# Minibinder design against an SRPBCC family protein

The target is an SRPBCC family protein from a Nitrosopumilales archaeon.

Target sequence: MNLMTHVSVKGTINASADDVWKTVSSFRDIEKYLPLVKSSVTEGSGLGAKRTCTVGTPDGKEVKINEEITNFDENAKSLTYEIAGFVPFPLENYKGTVKVADAGNNTCEIEWSGTFDAKGSESEATKMMNDVYVAAIDGLKKLLNG

Starting binder: SSSSSASAIAGIMFRFIIGLFLLEIMGEDPKERKEALESMIAYIEDVIEELKAQEDYDEDMLDHAKRKLEKYKEELREVQ

The predicted pose of the binder on its target:
Amino acid sequence: MNLMTHVSVKGTINASADDVWKTVSSFRDIEKYLPLVKSSVTEGSGLGAKRTCTVGTPDGKEVKINEEITNFDENAKSLTYEIAGFVPFPLENYKGTVKVADAGNNTCEIEWSGTFDAKGSESEATKMMNDVYVAAIDGLKKLLNG
Amino acid sequence: SSSSSASAIAGIMFRFIIGLFLLEIMGEDPKERKEALESMIAYIEDVIEELKAQEDYDEDMLDHAKRKLEKYKEELREVQ
């Protein structure tokens, strides 16, 4: 039996919702706030934008993760992205969602979430994605807190 | 003691899980598999040390890493 897994992390960033949304919605430069990404290349903007992330492997080599924005709502400051092609970890049907909401006083709340079918250990996949989202939000805090 | 950020551990564990997966799906070339096992064993030993250095380390992840380390060491011995 293969159940859909959902992971969600929320954080508060001391920057405007517009600034945080501009950063995450550009789909560019993710390595500047997510250190596990060595480099990234982005093609396009908004709906249909593609991003290739290069990440390291234990043997000192690299693997690429190709992502595409499959839902984009500028007014709601919400986007969904999916992984295209090869997925280098034991999950399928990954969808990531980023939402940014104004929280007043030049602050915002960000929610980074994902849904997927775990192929191996559900608890390991859940922890991996939770920790990635925490790291990304912490990186955004460091990049953007004014 | 190490004040390694949770972000650093996230990166290490992310690569660990990628490595486990890639080793699982790789082909049957004995030389390539031996090299991958050696690389993975060395990496897991580093993961274990990094997890132990955490003030509040995840015991389940440490146990998992130790089990994989032993499994891969045994497999490497059988390839000899």

All structures and binding effects described here, however plausible, are computed rather than measured.

## 1. Arg15Pro, Glu35Lys, Ala36Tyr

Binder Arg15, in helix 1, rests on target Gly56; Glu35 and Ala36, in helix 2, make no stable contact. Together the replacements sharply reduce predicted binding, and the starting design remains the current lead. Tyr36 reaches target Asp59 and Lys35 stays free, but Pro15 only grazes the target, and binder Ile18 leaves target Pro88. Proline, lacking an amide hydrogen, may disturb helix 1.

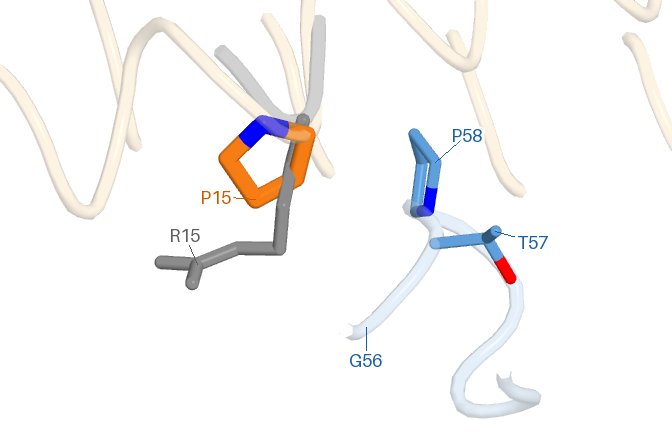
Arg15Pro beside target Gly56, Thr57 and Pro58, with the old side chain gray, the new one orange and target residues blue. In every panel, a dashed line is a polar contact in that particular model; the text counts only contacts that most of the models share.

## 2. Phe14Glu, Arg15Ser, Met40Trp

Phe14, in helix 1, sits among target Leu36, Val55, Ile65, Phe89, Met128 and Val132. Arg15 touches target Gly56, and Met40, in helix 2, target Pro58. Scored against the current lead, the variant is predicted to bind far worse and is dropped. No reliable pose emerges. Burying a carboxylate in that hydrophobic pocket is a likely cause, though it is not tested alone.

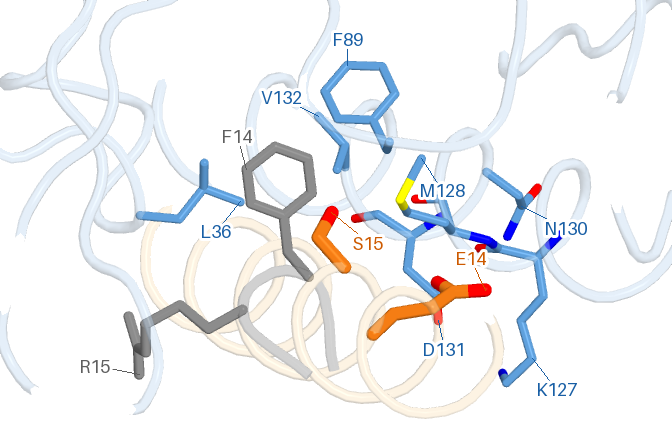
Phe14Glu and Arg15Ser, overlaid on the earlier design's pose, near target Leu36, Phe89, Met128 and Val132.

## 3. Ser7Leu, Gly11Val, Phe21Met

Along helix 1, Ser7 grazes target Pro35 and Ala135, Gly11 grazes target Leu36, and Phe21 lies against target Phe86, Pro88, Phe89 and Pro90. The variant ranks far below the current lead for predicted binding and is discarded. Its placement is uncertain. Methionine may fit this ring-rich loop poorly, or valine may crowd the space glycine leaves open.

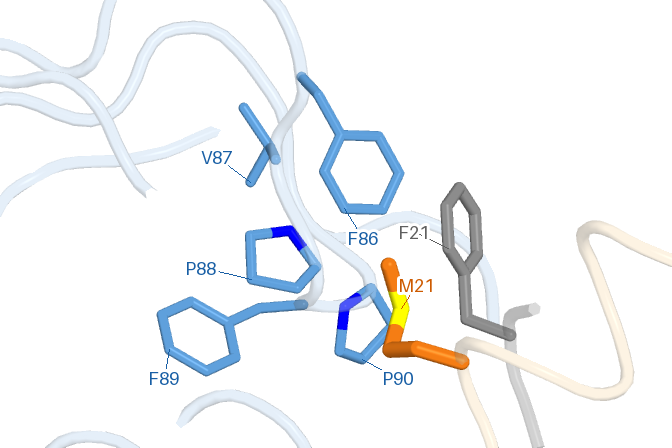
Phe21Met beside the target loop from Phe86 to Pro90.

## 4. Ser7Tyr, Ile18Met, Phe21Tyr

Ser7 and Phe21 sit as before, and Ile18, also in helix 1, contacts target Val63 and Pro88. These replacements leave predicted binding essentially as it was and are not kept. Tyr7 lies along target Pro35, Ala135 and Lys142 and hydrogen-bonds to the backbone of target Asp138 and Gly139. Met18 trades target Val63 for Val55 and Thr57, while Tyr21 loses target Phe86 but hydrogen-bonds to Lys119. Gains and losses may cancel.

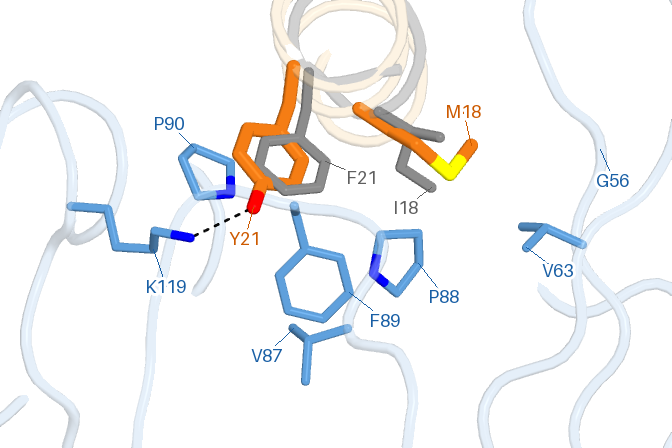
Phe21Tyr and Ile18Met with target Val63, Pro88, Phe89, Pro90 and Lys119.

## 5. Ala10Gln, Ile17Arg, Ile18Leu

In helix 1, Ala10 touches target Asp131, Ile17 target Pro90 and Met128, and Ile18 target Val63 and Pro88. The variant's computed binding is judged worse than the current lead's, so it is set aside. Gln10 adds target Val134. Arg17 forms salt bridges with target Glu124 and Asp131 but approaches the like-charged Lys127. Leu18 loses target Val63, and binder Phe14 and Phe21 also shed contacts. The new ion pairs apparently fail to repay the lost packing.

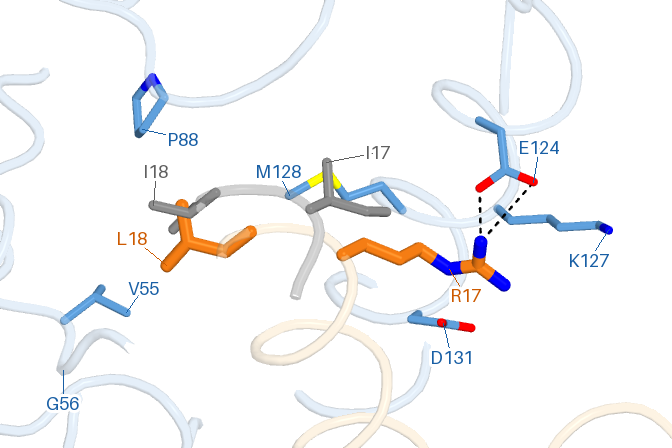
Ile17Arg and Ile18Leu near target Pro88, Glu124, Lys127, Met128 and Asp131.

## 6. Phe21Tyr, Tyr43Ile

Phe21 covers the target's Phe86–Pro90 loop, and Tyr43, in helix 2, rests on target Pro58. Benchmarked against the current lead, the pair ranks far lower for predicted binding and is dropped. The model finds no dependable pose. Because Tyr21 is tolerated in round 4, albeit with different partners, suspicion falls on removing the ring at position 43.

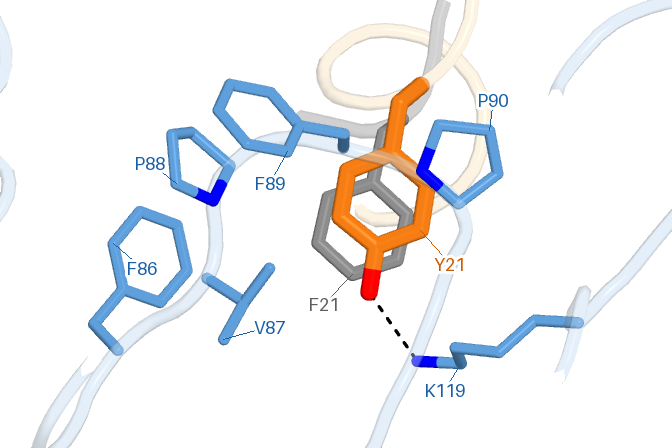
Phe21Tyr with the target's Phe86–Pro90 loop and Lys119.

## 7. Phe21Met, Met61Phe

Phe21 contacts the same loop, while Met61, in helix 3, touches target Lys127. The replacements greatly weaken predicted binding and are not retained. Again the binder cannot be placed reliably. Phe21Met is shared with round 3, suggesting that the loop favors an aromatic partner, although neither round isolates it.

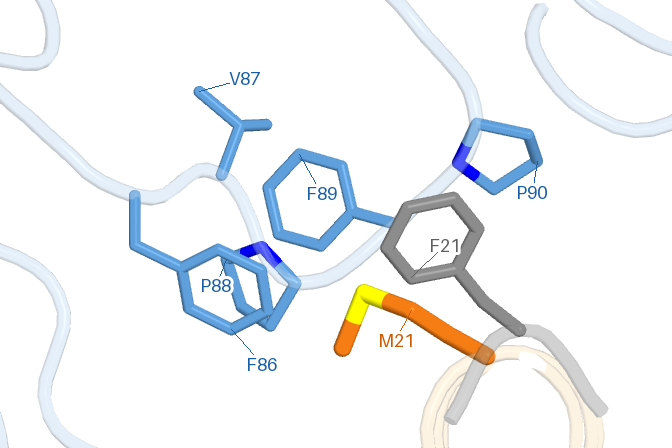
Phe21Met, overlaid on the earlier design's pose, beside target residues Phe86 to Pro90.

## 8. Ala6Arg, Ser7Thr

Near the start of helix 1, Ala6 has no stable contact and Ser7 only brushes target Pro35 and Ala135. The variant's predicted binding is judged better, and it becomes the current lead. Arg6 lies against target Val134 and forms a salt bridge with Asp138, while Thr7's added methyl group probably explains its firmer packing on target Pro35 and Ala135. Either may contribute, extending the interface at its edge.

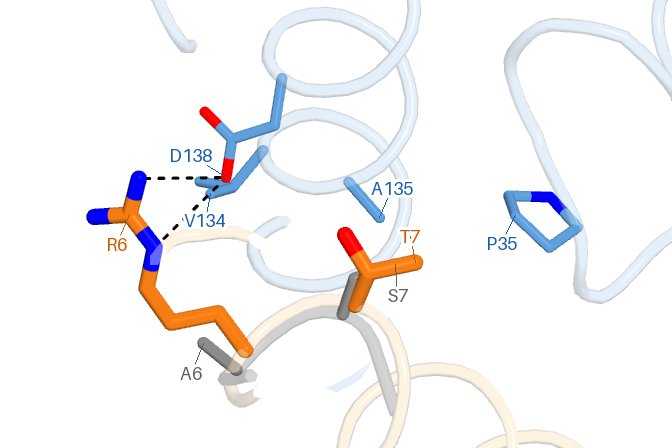
Ser7Thr and Ala6Arg with target Pro35, Val134, Ala135 and Asp138.

## 9. Ile17Arg, Gly19Trp

Ile17 now contacts target Pro90, Glu124 and Met128; Gly19, in the same helix, grazes target Pro58. The variant ranks far below the current lead for computed binding and is discarded. Arg17 pairs with target Glu124 but loses Pro90. Trp19 presses on target Pro58 and Asp59, while binder Arg15 leaves target Gly56 and Thr57. The indole may displace that loop, and the charge at 17 may again be unhelpful.

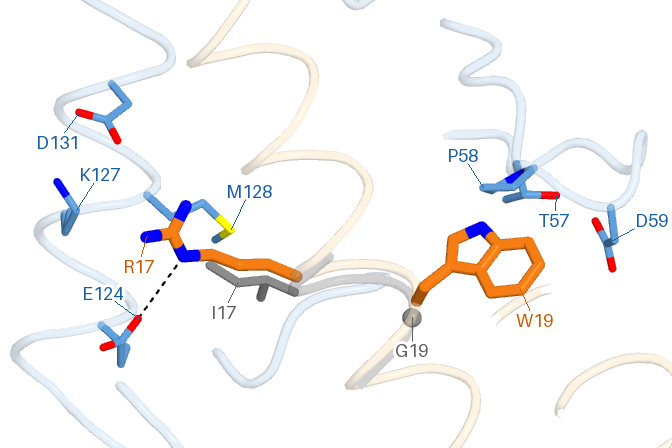
Ile17Arg and Gly19Trp near target Pro58, Asp59, Glu124 and Met128.

## 10. Ser5Gln, Met61Tyr, His64Leu

Neither Ser5, in helix 1, nor Met61 holds a stable contact in the current lead; His64, in helix 3, hydrogen-bonds to target Glu124. The replacements boost predicted binding, and all are carried forward. Gln5 stays free. Tyr61 packs against target Lys127 and Asp131 and hydrogen-bonds to the latter. Leu64 rests on target Glu124, which gains a salt bridge with binder Arg67. Helix 3 thus appears better anchored, plausibly because tyrosine offers both a ring and a hydroxyl.

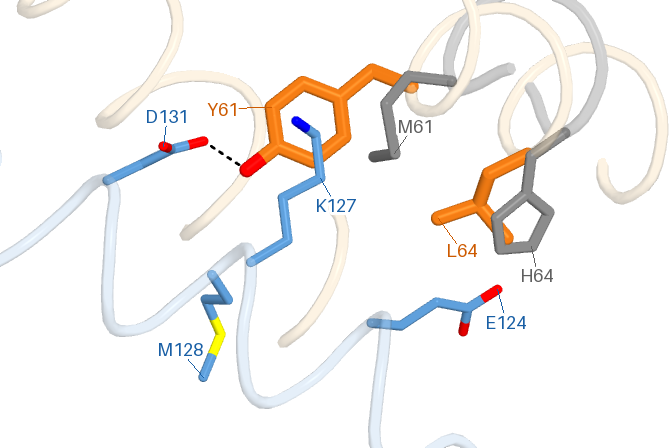
Met61Tyr and His64Leu with target Glu124, Lys127, Met128 and Asp131.

## 11. Arg15Met, Ser39Ile, Tyr43Phe

Arg15 lies along target Gly56, Thr57 and Pro58, while in helix 2 Ser39 touches target Asp59 and Tyr43 target Pro58. Scored against the current lead, the variant is predicted to bind far worse and is dropped. No trustworthy pose is available to explain this. As in round 6, Tyr43 is replaced, so its hydroxyl may matter as well as its ring.

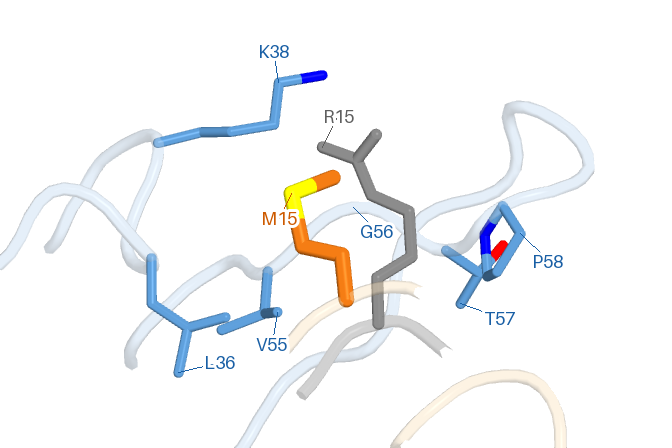
Arg15Met near target Lys38, Gly56, Thr57 and Pro58.

## 12. Phe14Val, Gly19His, Tyr61Glu

Phe14 fills the hydrophobic pocket, Gly19 grazes target Pro58, and Tyr61 engages target Lys127 and Asp131. The variant ranks far lower than the current lead for predicted binding and is not kept. Val14 retains only target Leu36 and Met128, Glu61 loses contact, and binder Arg6 gives up its salt bridge. His19 gains contacts from target Thr57 to Asp59. An underfilled pocket and repulsion between Glu61 and target Asp131 are plausible causes.

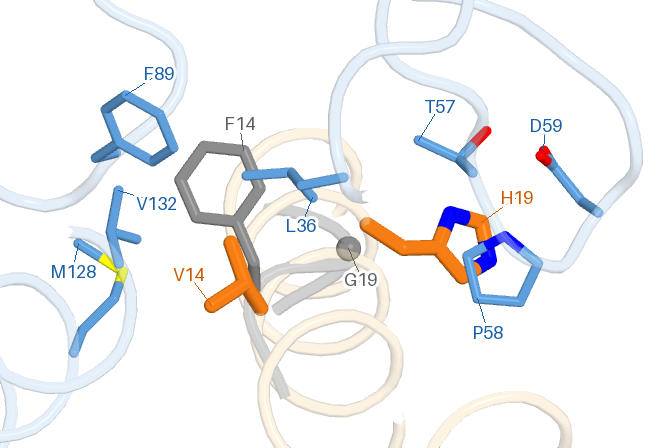
Phe14Val and Gly19His with target Leu36, Pro58, Phe89, Met128 and Val132.

## 13. Arg15His, Leu64Asn

Arg15 spans target Gly56 to Pro58, and Leu64 rests on target Glu124. The pair strongly reduces predicted binding and is discarded. His15 barely reaches the target, probably being too short. Asn64 hydrogen-bonds to target Glu124, but binder Arg67 loses its salt bridge there and Tyr61 its packing on target Asp131.

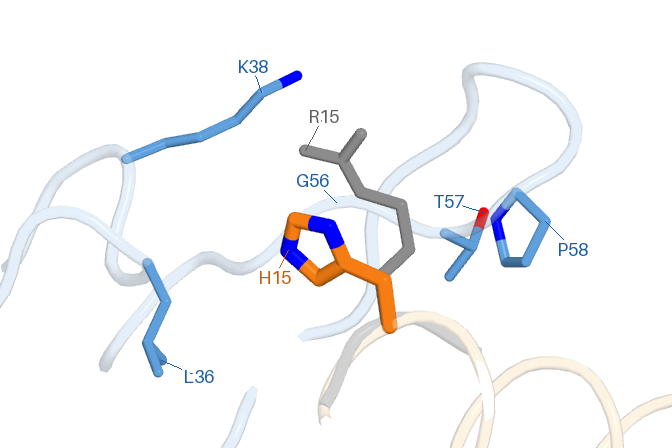
Arg15His near target Leu36, Gly56, Thr57 and Pro58.

## 14. Phe16His, Ile18Ala

In helix 1, Phe16 only brushes target Pro58, whereas Ile18 packs against target Val63 and Pro88. The variant's computed binding is judged far worse, leaving the current lead unchanged. Its pose is unresolved. Alanine would leave a gap between hydrophobic surfaces, though His16 could also unsettle the binder's fold.

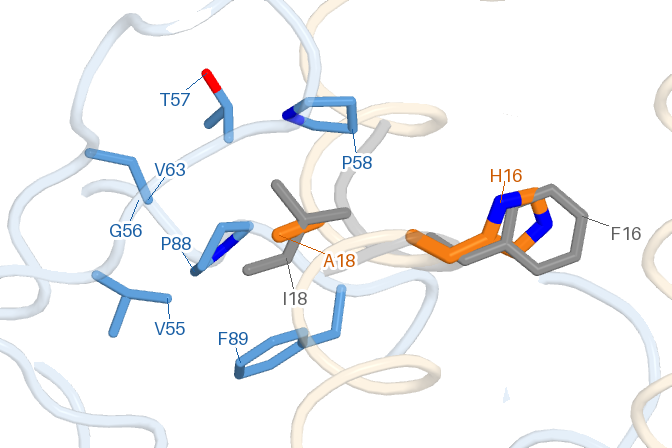
Ile18Ala and Phe16His near target Pro58, Val63, Pro88 and Phe89.

## 15. Thr7Asn, Leu64Arg

Thr7 contacts target Pro35 and Ala135, and Leu64 target Glu124. Benchmarked against the current lead, the variant ranks far lower for predicted binding and is dropped. Asn7 loses target Pro35, and binder Arg6 leaves target Val134. Arg64 hydrogen-bonds to target Ser123 and still touches Glu124, but binder Arg67 loses its salt bridge. These modest shifts do not fully explain so large a drop.

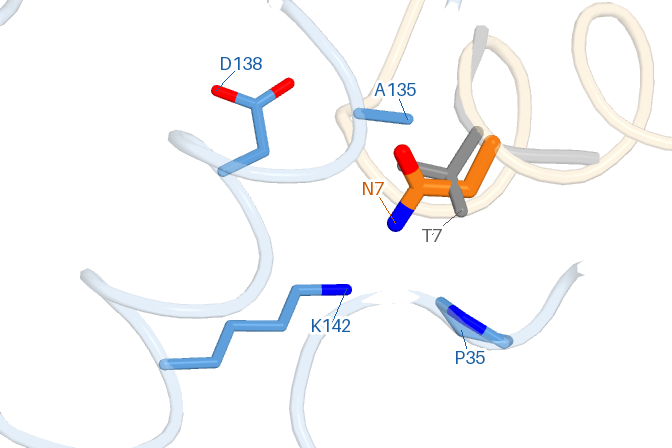
Thr7Asn with target Pro35, Ala135, Asp138 and Lys142.

## 16. Ile17Phe, Ser39Ile

Ile17 touches target Pro90 and Met128, and Ser39 target Asp59. The replacements raise predicted binding, and the variant becomes the current lead. Phe17 contacts target Phe89, Glu124 and Met128, Ile39 stays on target Asp59, and binder Ile18 also reaches target Phe89. Fuller hydrophobic packing probably outweighs several lost contacts, including binder Arg67's salt bridge, though neither replacement is isolated.

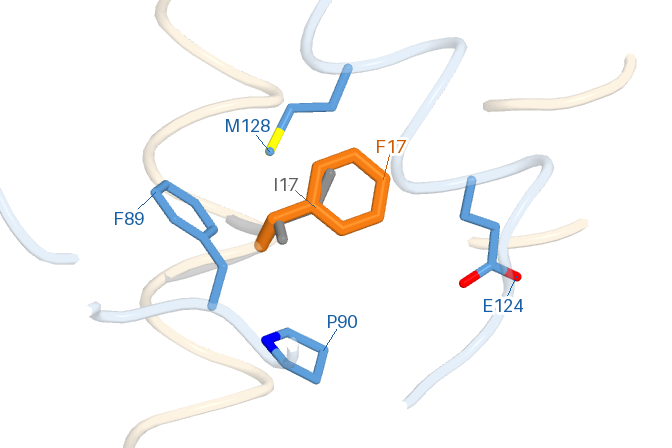
Ile17Phe with target Phe89, Pro90, Glu124 and Met128.

## 17. Arg15Met, Glu28His

Arg15 lies along target Gly56 to Pro58, now close to the like-charged target Lys38; Glu28, in a binder loop, has no stable contact. The variant's predicted binding is judged about equivalent, and the current lead stands. Met15 preserves the packing and His28 stays free, so reach seems to matter more than charge at 15. With Met15 and Ile39 both tolerated here, Tyr43Phe becomes the likeliest cause of the drop in round 11.

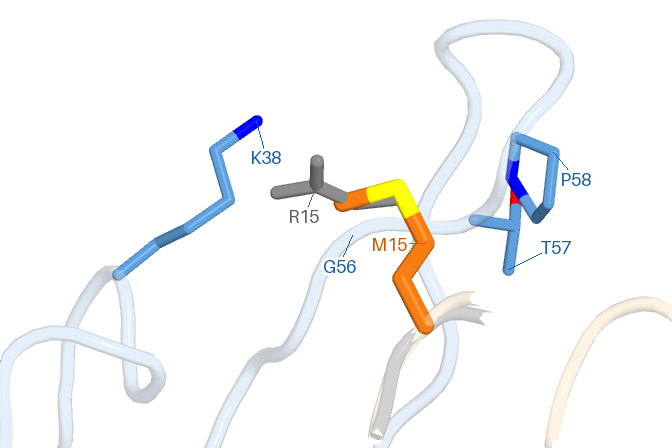
Arg15Met with target Lys38, Gly56, Thr57 and Pro58.

## Final design and target preferences

The best design comes from round 16 and carries Ser5Gln, Ala6Arg, Ser7Thr, Ile17Phe, Ser39Ile, Met61Tyr and His64Leu. It is predicted to bind far better than the starting design, with a confidently modelled interface.

Final binder: SSSSQRTAIAGIMFRFFIGLFLLEIMGEDPKERKEALEIMIAYIEDVIEELKAQEDYDEDYLDLAKRKLEKYKEELREVQ

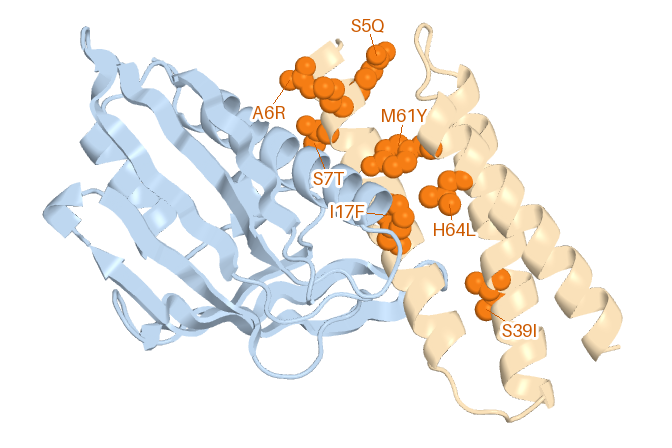
The final complex, with the target pale blue, the binder pale orange and side chains that differ from the start as orange spheres.

Every round combines replacements, so preferences at single positions are inferred. The predictions favor a hydrophobic face on binder helix 1: Phe14 in the pocket around target Leu36, Phe89 and Met128, Phe17 beside it, a sizeable aliphatic residue at 18, and an aromatic ring at 21 against the target's Phe86–Pro90 loop. Along target Gly56 to Asp59, they favor a long, flexible side chain at binder position 15, glycine at 19 and tyrosine at 43. At the edges, they favor binder Arg6 opposite target Asp138, Thr7 against target Pro35, Tyr61 on target Lys127 and Asp131, and Leu64 on target Glu124.

They disfavor charge at binder positions 14 and 17, smaller side chains at 14 and 18, methionine at 21, bulk at 19, proline within helix 1, and new polar contacts gained at the expense of existing packing.